The target is RelE, the toxin of an addiction module from an unclassified Candidatus Omnitrophota bacterium. The site is a helical surface bordered by loops.

Target sequence: MLNYYENFLVYKGAHYAVYFHAETKDSSIVNEYFERCDDVAQASLLFLVKTMADIGHIYNENKFRIEDRQNKIYCFKPREERFFCFFFTGKKIIITSAYTKKKQKLDRHELKKAIQIRREYSS

Starting design, a 68-residue minibinder: MIVYVAVLDKKGIVAVREADVTAGLSDDETQAEVKEWVATDLPDEGIIFPDFYKSEKIAEAVRDDANS

Backbone model:
């Protein structure tokens, strides 16, 4: 497995280091998604990421929760954005993919993408 | 100059505070000054994580979203 995510550090805190998943050493689809978000959505994600990285938990399930228990996929929920992630070895959190919520229910197609990305980290 | 700081209390509630920082600093220098301000002026506010904003409107939106 290649460690391309190491080129896309979002924030390193006291409890976790948070990264964007990267498809190549120079490109990350989810990082590009984040860069296209408006200023408030960007600021809101970074606040949640820094909270998780420095404190190790977020109490408000409307802002962070597990979405698939079998594959242990979690979701940051800044504004109307949904950033899937998982906890990886070495106190890391990998943000896999993101989408804008259009419906009340979680988008199962987008969850499947996050699960497939996590499988790339299995040895 | 005034920057806006999002702080988290021990119940997980986010509030916006105002910090008067030296004008003309880089973002890294401003972050360092905010950290010192939080440690000095807010020592009993529970869990406090200095993330600062130059716009009050953005800080309030981050607070409202985090608390929603």
């Amino acid at each position: 497995m290649l460690n391309y995510y190491e080129n896309f550090l979002v924030y390193k805190g006291a409890h976790y280091a948070v990264y964007f998943h990267a498809e190549t050493k120079d490109s990350s689809i989810v990082n590009e998604y984040f860069e296209r978000c408006d200023d408030v959505a960007q600021a809101s994600l970074l606040f949640l990421v820094k909270t998780m990285a420095d404190i190790g938990h977020i109490y408000n399930e409307n802002k962070f929760r597990i979405e698939d228990r079998q594959n242990k996929i979690y979701c940051f929920k800044p504004r109307e954005e949904r950033f899937f992630c998982f906890f990886f070895t070495g106190k890391k959190i990998i943000i896999t993919s993101a989408y804008t919520k259009k419906k009340q229910k979680l988008d199962r197609h987008e969850l499947k993408k996050a699960i497939q990305i996590r499988r790339e980290y299995s040895s | 100059m005034i920057v806006y700081v999002a702080v988290l209390d021990k119940k997980g509630i986010v509030a916006v505070r105002e910090a008067d920082v030296t004008a003309g600093l880089s973002d890294d220098e401003t972050q360092a000054e905010v950290k010192e301000w939080v440690a000095t002026d807010l020592p009993d506010e529970g869990i406090i994580f200095p993330d600062f904003y130059k716009s009050e409107k953005i800080a309030e939106a981050v607070r409202d979203d985090a608390n929603s």

At the start, binder A6, V14, V62 and A66 gather around target F47, while binder D51 and D65 form salt bridges with target K50 and K63, respectively. All structures and substitution effects here are computed predictions, not measurements. Each design is built on the running best and compared with it.

What happens when the binder takes L8->M, D51->S and A66->R together? The predicted loss is large, and the design cannot be placed reliably on the target. Beforehand, binder L8 in strand 1 grazes target T51 and I55, binder D51 in strand 3 pairs with target K50, and binder A66 in helix 2 rests against target F47. Arginine may be too bulky there, but no single substitution can be blamed.

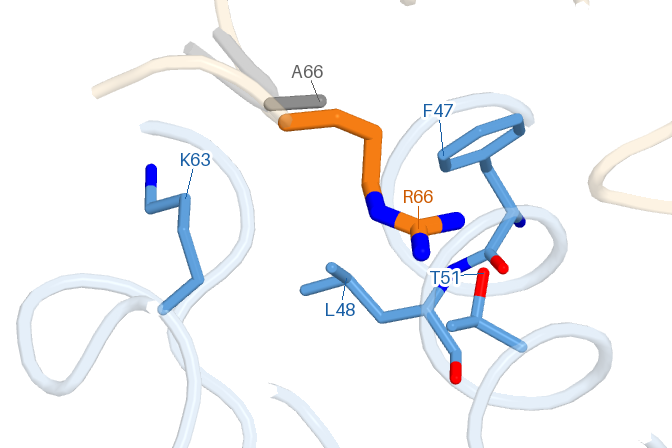
A66->R, overlaid on the earlier pose, with the old side chain gray, the new one orange, and target F47, L48, T51 and K63 blue. Dashes in these pictures mark polar contacts in a single prediction; the text counts only contacts that most of the models share.

What does A6->S in strand 1 do? Predicted binding is essentially unchanged. Serine sits against target F47 as alanine does, and binder V62 picks up contact with target S44. A small hydroxyl seems tolerable in this setting, but the starting design remains the running best.

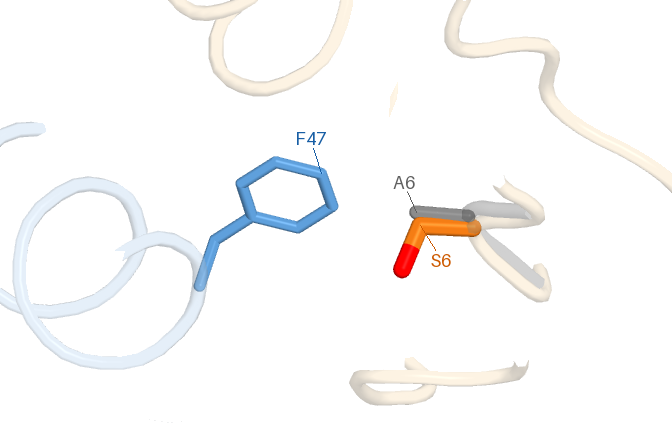
A6->S beside target F47.

How does the binder fare with K10->E, F49->H and P50->A? Together they are predicted to strengthen binding greatly, and this design becomes the running best. In strand 3, F49 only brushes target D54, whereas H49 settles against target F47, K50, T51 and I55. Loop residue 10 now just reaches target Y59, and binder position 50 has no stable contact either way. Binder I58 also gains target D39, and binder D65 gains target P78. Histidine's smaller, polar ring may suit this partly polar patch, and removing proline may free the strand, but their contributions cannot be separated.

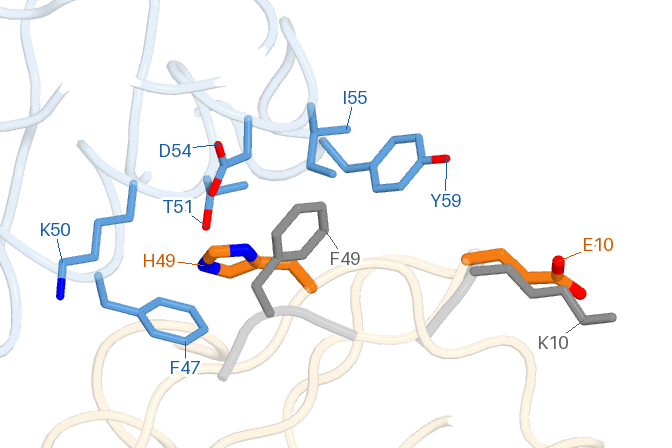
F49->H and K10->E with target F47, K50, T51, D54, I55 and Y59.

What follows from D51->Y in strand 3? There is no clear predicted change, and aspartate stays. Tyrosine keeps the contact with target F47 and replaces the salt bridge with packing against target K50 and hydrogen bonds to its backbone and to target D54. Meanwhile, binder H49 loses target F47, K50 and T51, so the new interactions may simply offset the old.

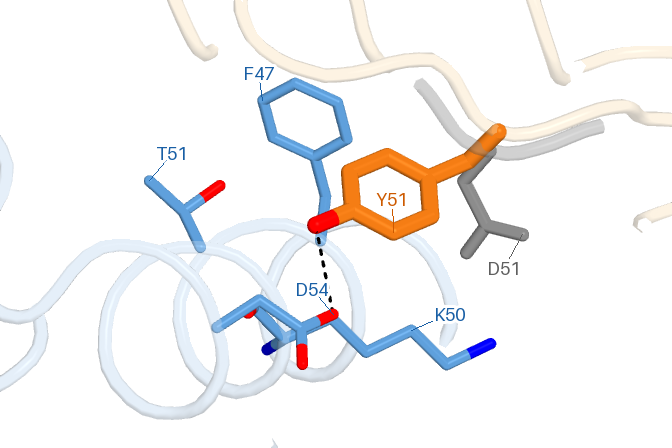
D51->Y with target F47, K50, T51 and D54.

What about combining I48->F, D51->K and S68->W? This is predicted to weaken binding sharply, leaving no dependable bound arrangement. In the running best, strand residue I48 lightly touches target I55, binder D51 pairs with target K50, and the binder's terminal S68 hydrogen-bonds to target N60 and K63. Lysine could repel K50, and tryptophan lacks serine's hydroxyl, though neither effect is tested alone.

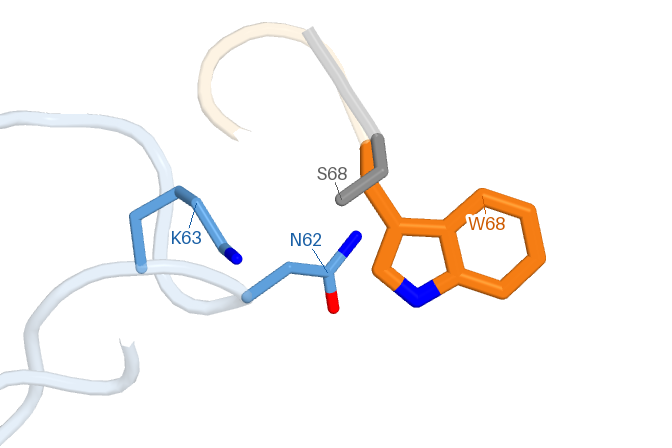
S68->W near target N62 and K63.

How does N67->A in helix 2 turn out? It brings a large predicted loss. Asparagine has only a marginal contact with target N60, alanine has no lasting one, and neighbouring binder A66 loses its packing against target F47. Asparagine may help shape the end of the helix, but the contacts hardly explain so large an effect.

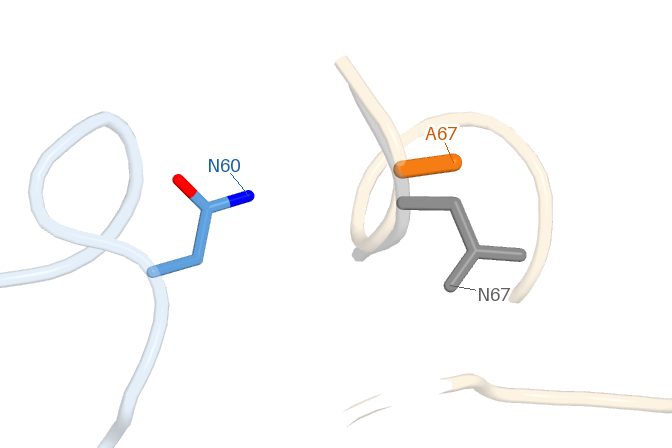
N67->A beside target N60.

What is the effect of D51->G? It is predicted to weaken binding. Glycine gives up the salt bridge to target K50 and only skims target F47. Since tyrosine is tolerated here, the position probably needs a side chain that engages this patch or steadies strand 3, more than a negative charge as such.

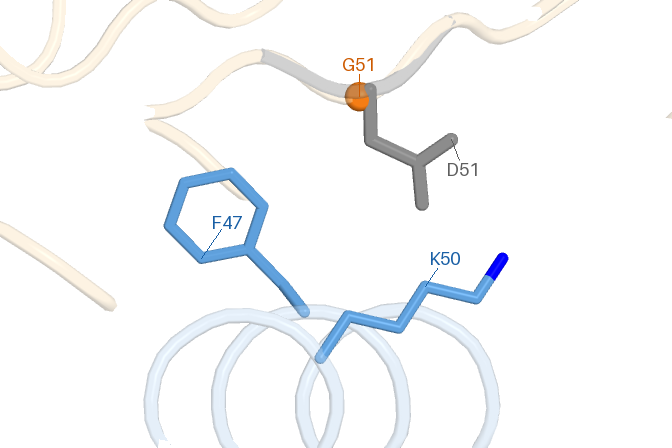
D51->G with target F47 and K50.

What does E10->P do in the loop after strand 1? Predicted binding stays about level, and glutamate is retained. Proline drops a glancing contact with target Y59, which suggests that neither this contact nor the charge contributes much.

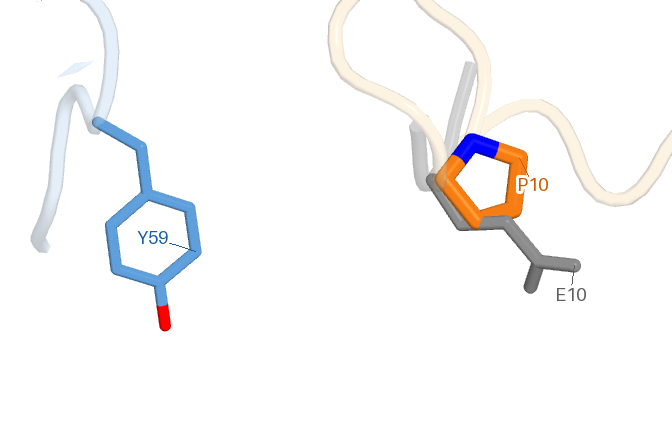
E10->P near target Y59.

How does A6->S fare on the current running best? Here it gives a predicted loss. Both residues lie against target F47, so the contacts do not explain the difference from the earlier result. With binder H49 and D51 now also meeting that ring, a hydroxyl may be harder to accommodate.

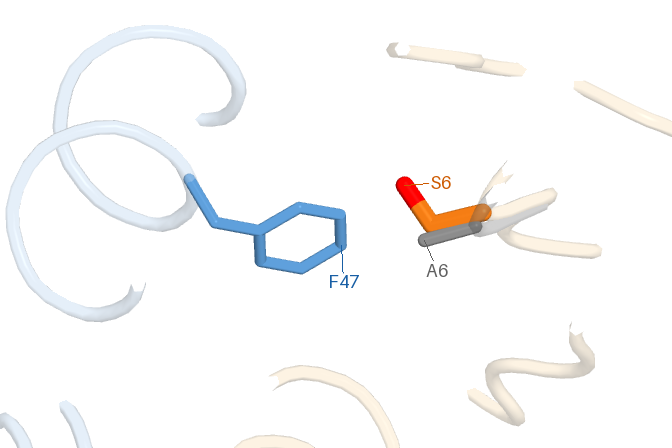
A6->S shown with target F47.

What comes of A66->E in helix 2? The substitution is predicted to weaken binding. Glutamate keeps the packing with target F47 and the backbone hydrogen bond to target N60, and also reaches target L48. Binder D65 gains a hydrogen bond to target S44 but loses target P78, while binder S68 loses its bond to target K63. A longer, charged side chain among hydrophobic residues may be costly and may displace its neighbours.

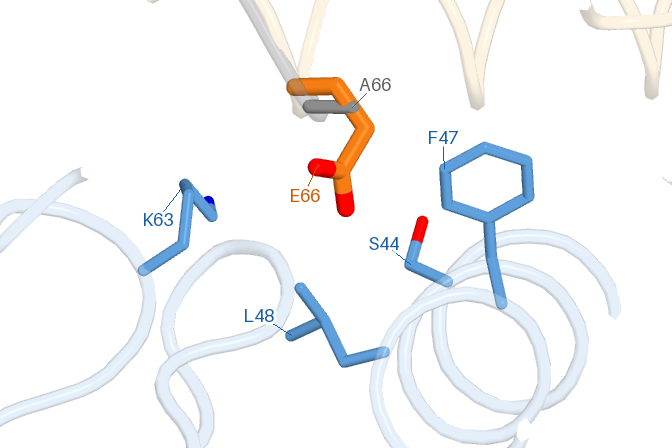
A66->E with target S44, F47, L48 and K63.

And I58->D, earlier in the same helix? A large predicted loss follows. Isoleucine leans on target D39, whereas aspartate keeps no consistent contact. The likely cause is the removal of nonpolar packing together with the placing of a negative charge near another.

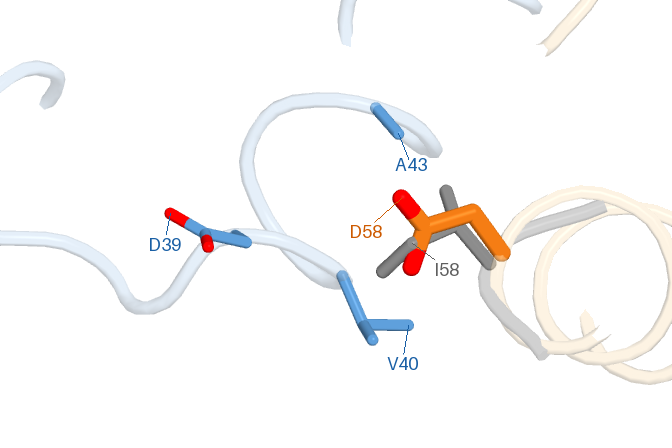
I58->D with target D39, V40 and A43.

What happens with G12->L in strand 2? The result is a predicted loss, even though leucine packs against target Y59, which glycine scarcely reaches. The added contact does not account for this. Glycine may allow a backbone shape that leucine adopts poorly.

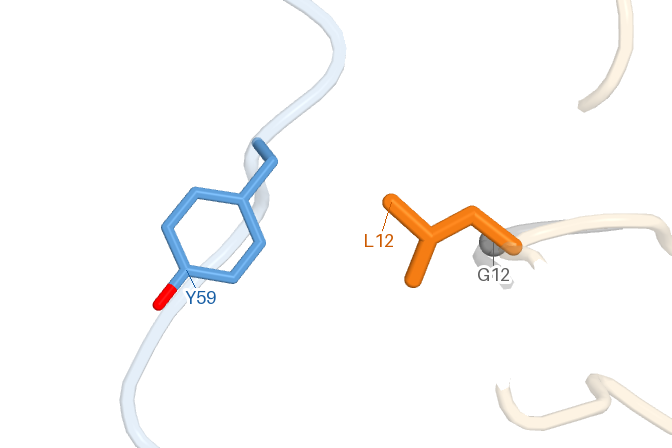
G12->L beside target Y59.

What does D27->R in helix 1 do? It is predicted to strengthen binding, giving a new running best. Aspartate has no regular target contact, and arginine lies near target K50, another positive charge. That would ordinarily be unfavorable, so the contacts leave the gain unexplained.

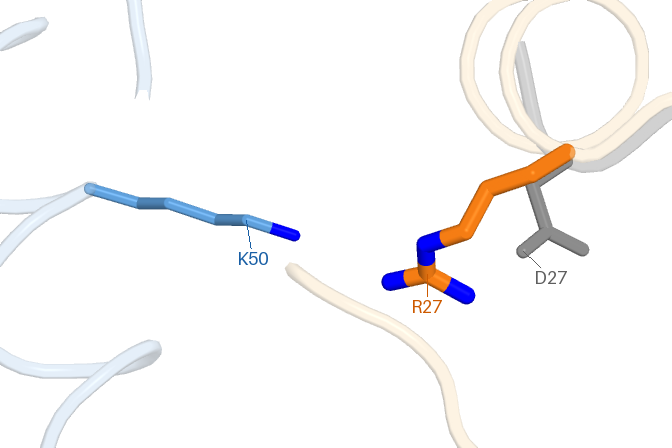
D27->R near target K50.

How does the binder respond to A6->Y? Binding is predicted to weaken greatly. Tyrosine still meets target F47, but binder D51 loses that ring and binder I58 loses target D39 and V40, while binder V62 and D65 gain contacts with target S44. The bulky side chain plausibly pushes the interface out of its earlier fit.

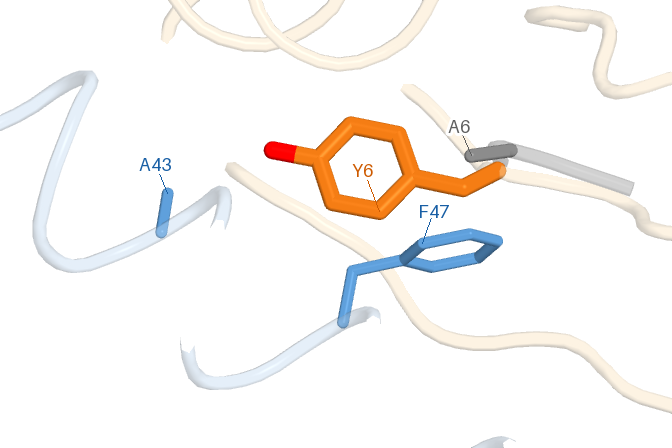
A6->Y with target A43 and F47.

What about S26->D, in the loop before helix 1? It yields a predicted gain and is carried into the running best. Neither residue has a persistent target contact, so the interface offers no explanation. Aspartate often stabilizes the start of a helix and might do so here.

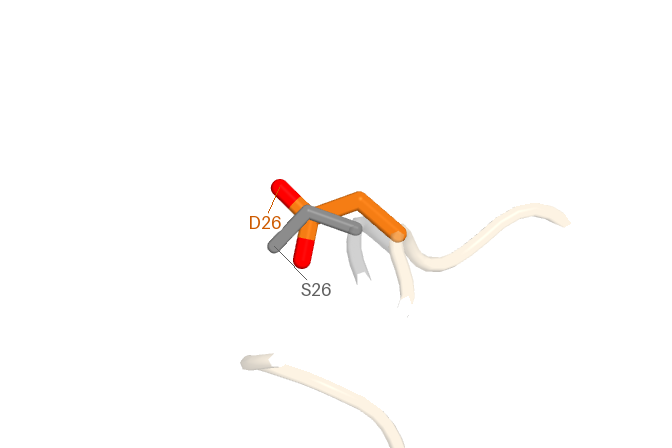
S26->D, with no target residue close enough to draw.

What follows from shortening a loop side chain with E10->D? Predicted binding is much the same, and the running best stands. By now binder E10 makes a backbone hydrogen bond to target Y59, which the aspartate version lacks. As with proline, losing touch with Y59 appears to cost little.

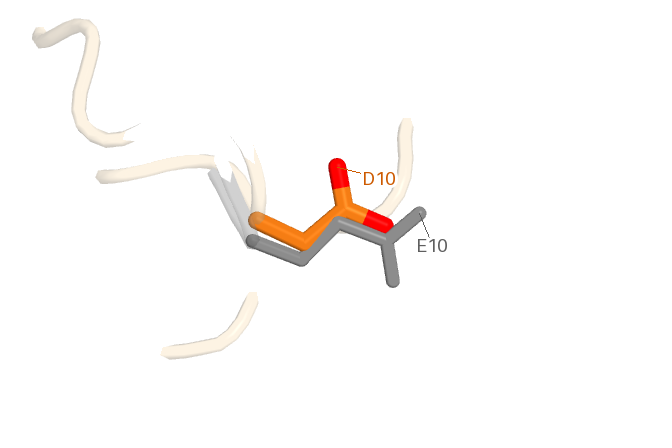
E10->D, with no target residue near enough to show.

How do Y53->L, I58->Y and V62->M fare together? They produce a large predicted loss, with no trustworthy placement on the target. Before the change, Y53 in strand 3 grazes target A43 and F47, while in helix 2, I58 covers target D39 and V40 and binder V62 fits against target A43 and F47. Larger helix residues may crowd this face, but the individual effects are unresolved.

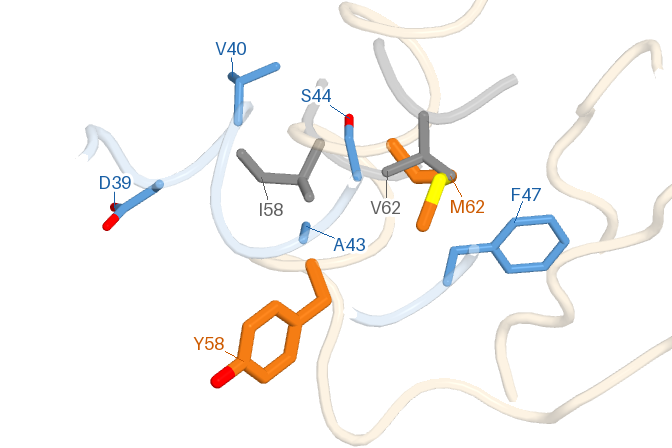
V62->M and I58->Y with target D39, V40, A43, S44 and F47.

The best design overall carries K10->E, S26->D, D27->R, F49->H and P50->A. It shows a large predicted gain over the start, and its interface is modelled with confidence.

Final sequence: MIVYVAVLDEKGIVAVREADVTAGLDRDETQAEVKEWVATDLPDEGIIHADFYKSEKIAEAVRDDANS

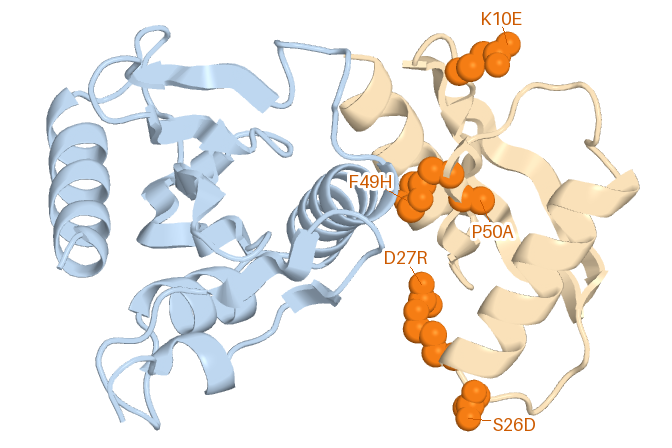
The final complex, with the target pale blue, the binder pale orange and side chains that differ from the start as orange spheres.

The predictions favor a binder that surrounds target F47 with compact nonpolar side chains: alanine at 6 and 66, and valine at 14 and 62. Binder H49, favored as part of a combined change, extends this patch toward target K50, T51 and I55. Binder position 51 does better with aspartate or tyrosine than with glycine. Nonpolar binder I58 and A61 cover the region around target V40. At the other edge, binder D65 pairs with target K63 and bonds to the backbone of target R79, while binder S68 bonds to target N60 and K63.

Away from the main contacts, the predictions favor binder G12, D26, R27 and N67, and accept several residues at position 10. They disfavor bulk at 6, as well as serine there in the design carrying H49, and negative charge at 58 or 66. An added contact is not enough to give a predicted gain, especially when existing ones are lost to make it.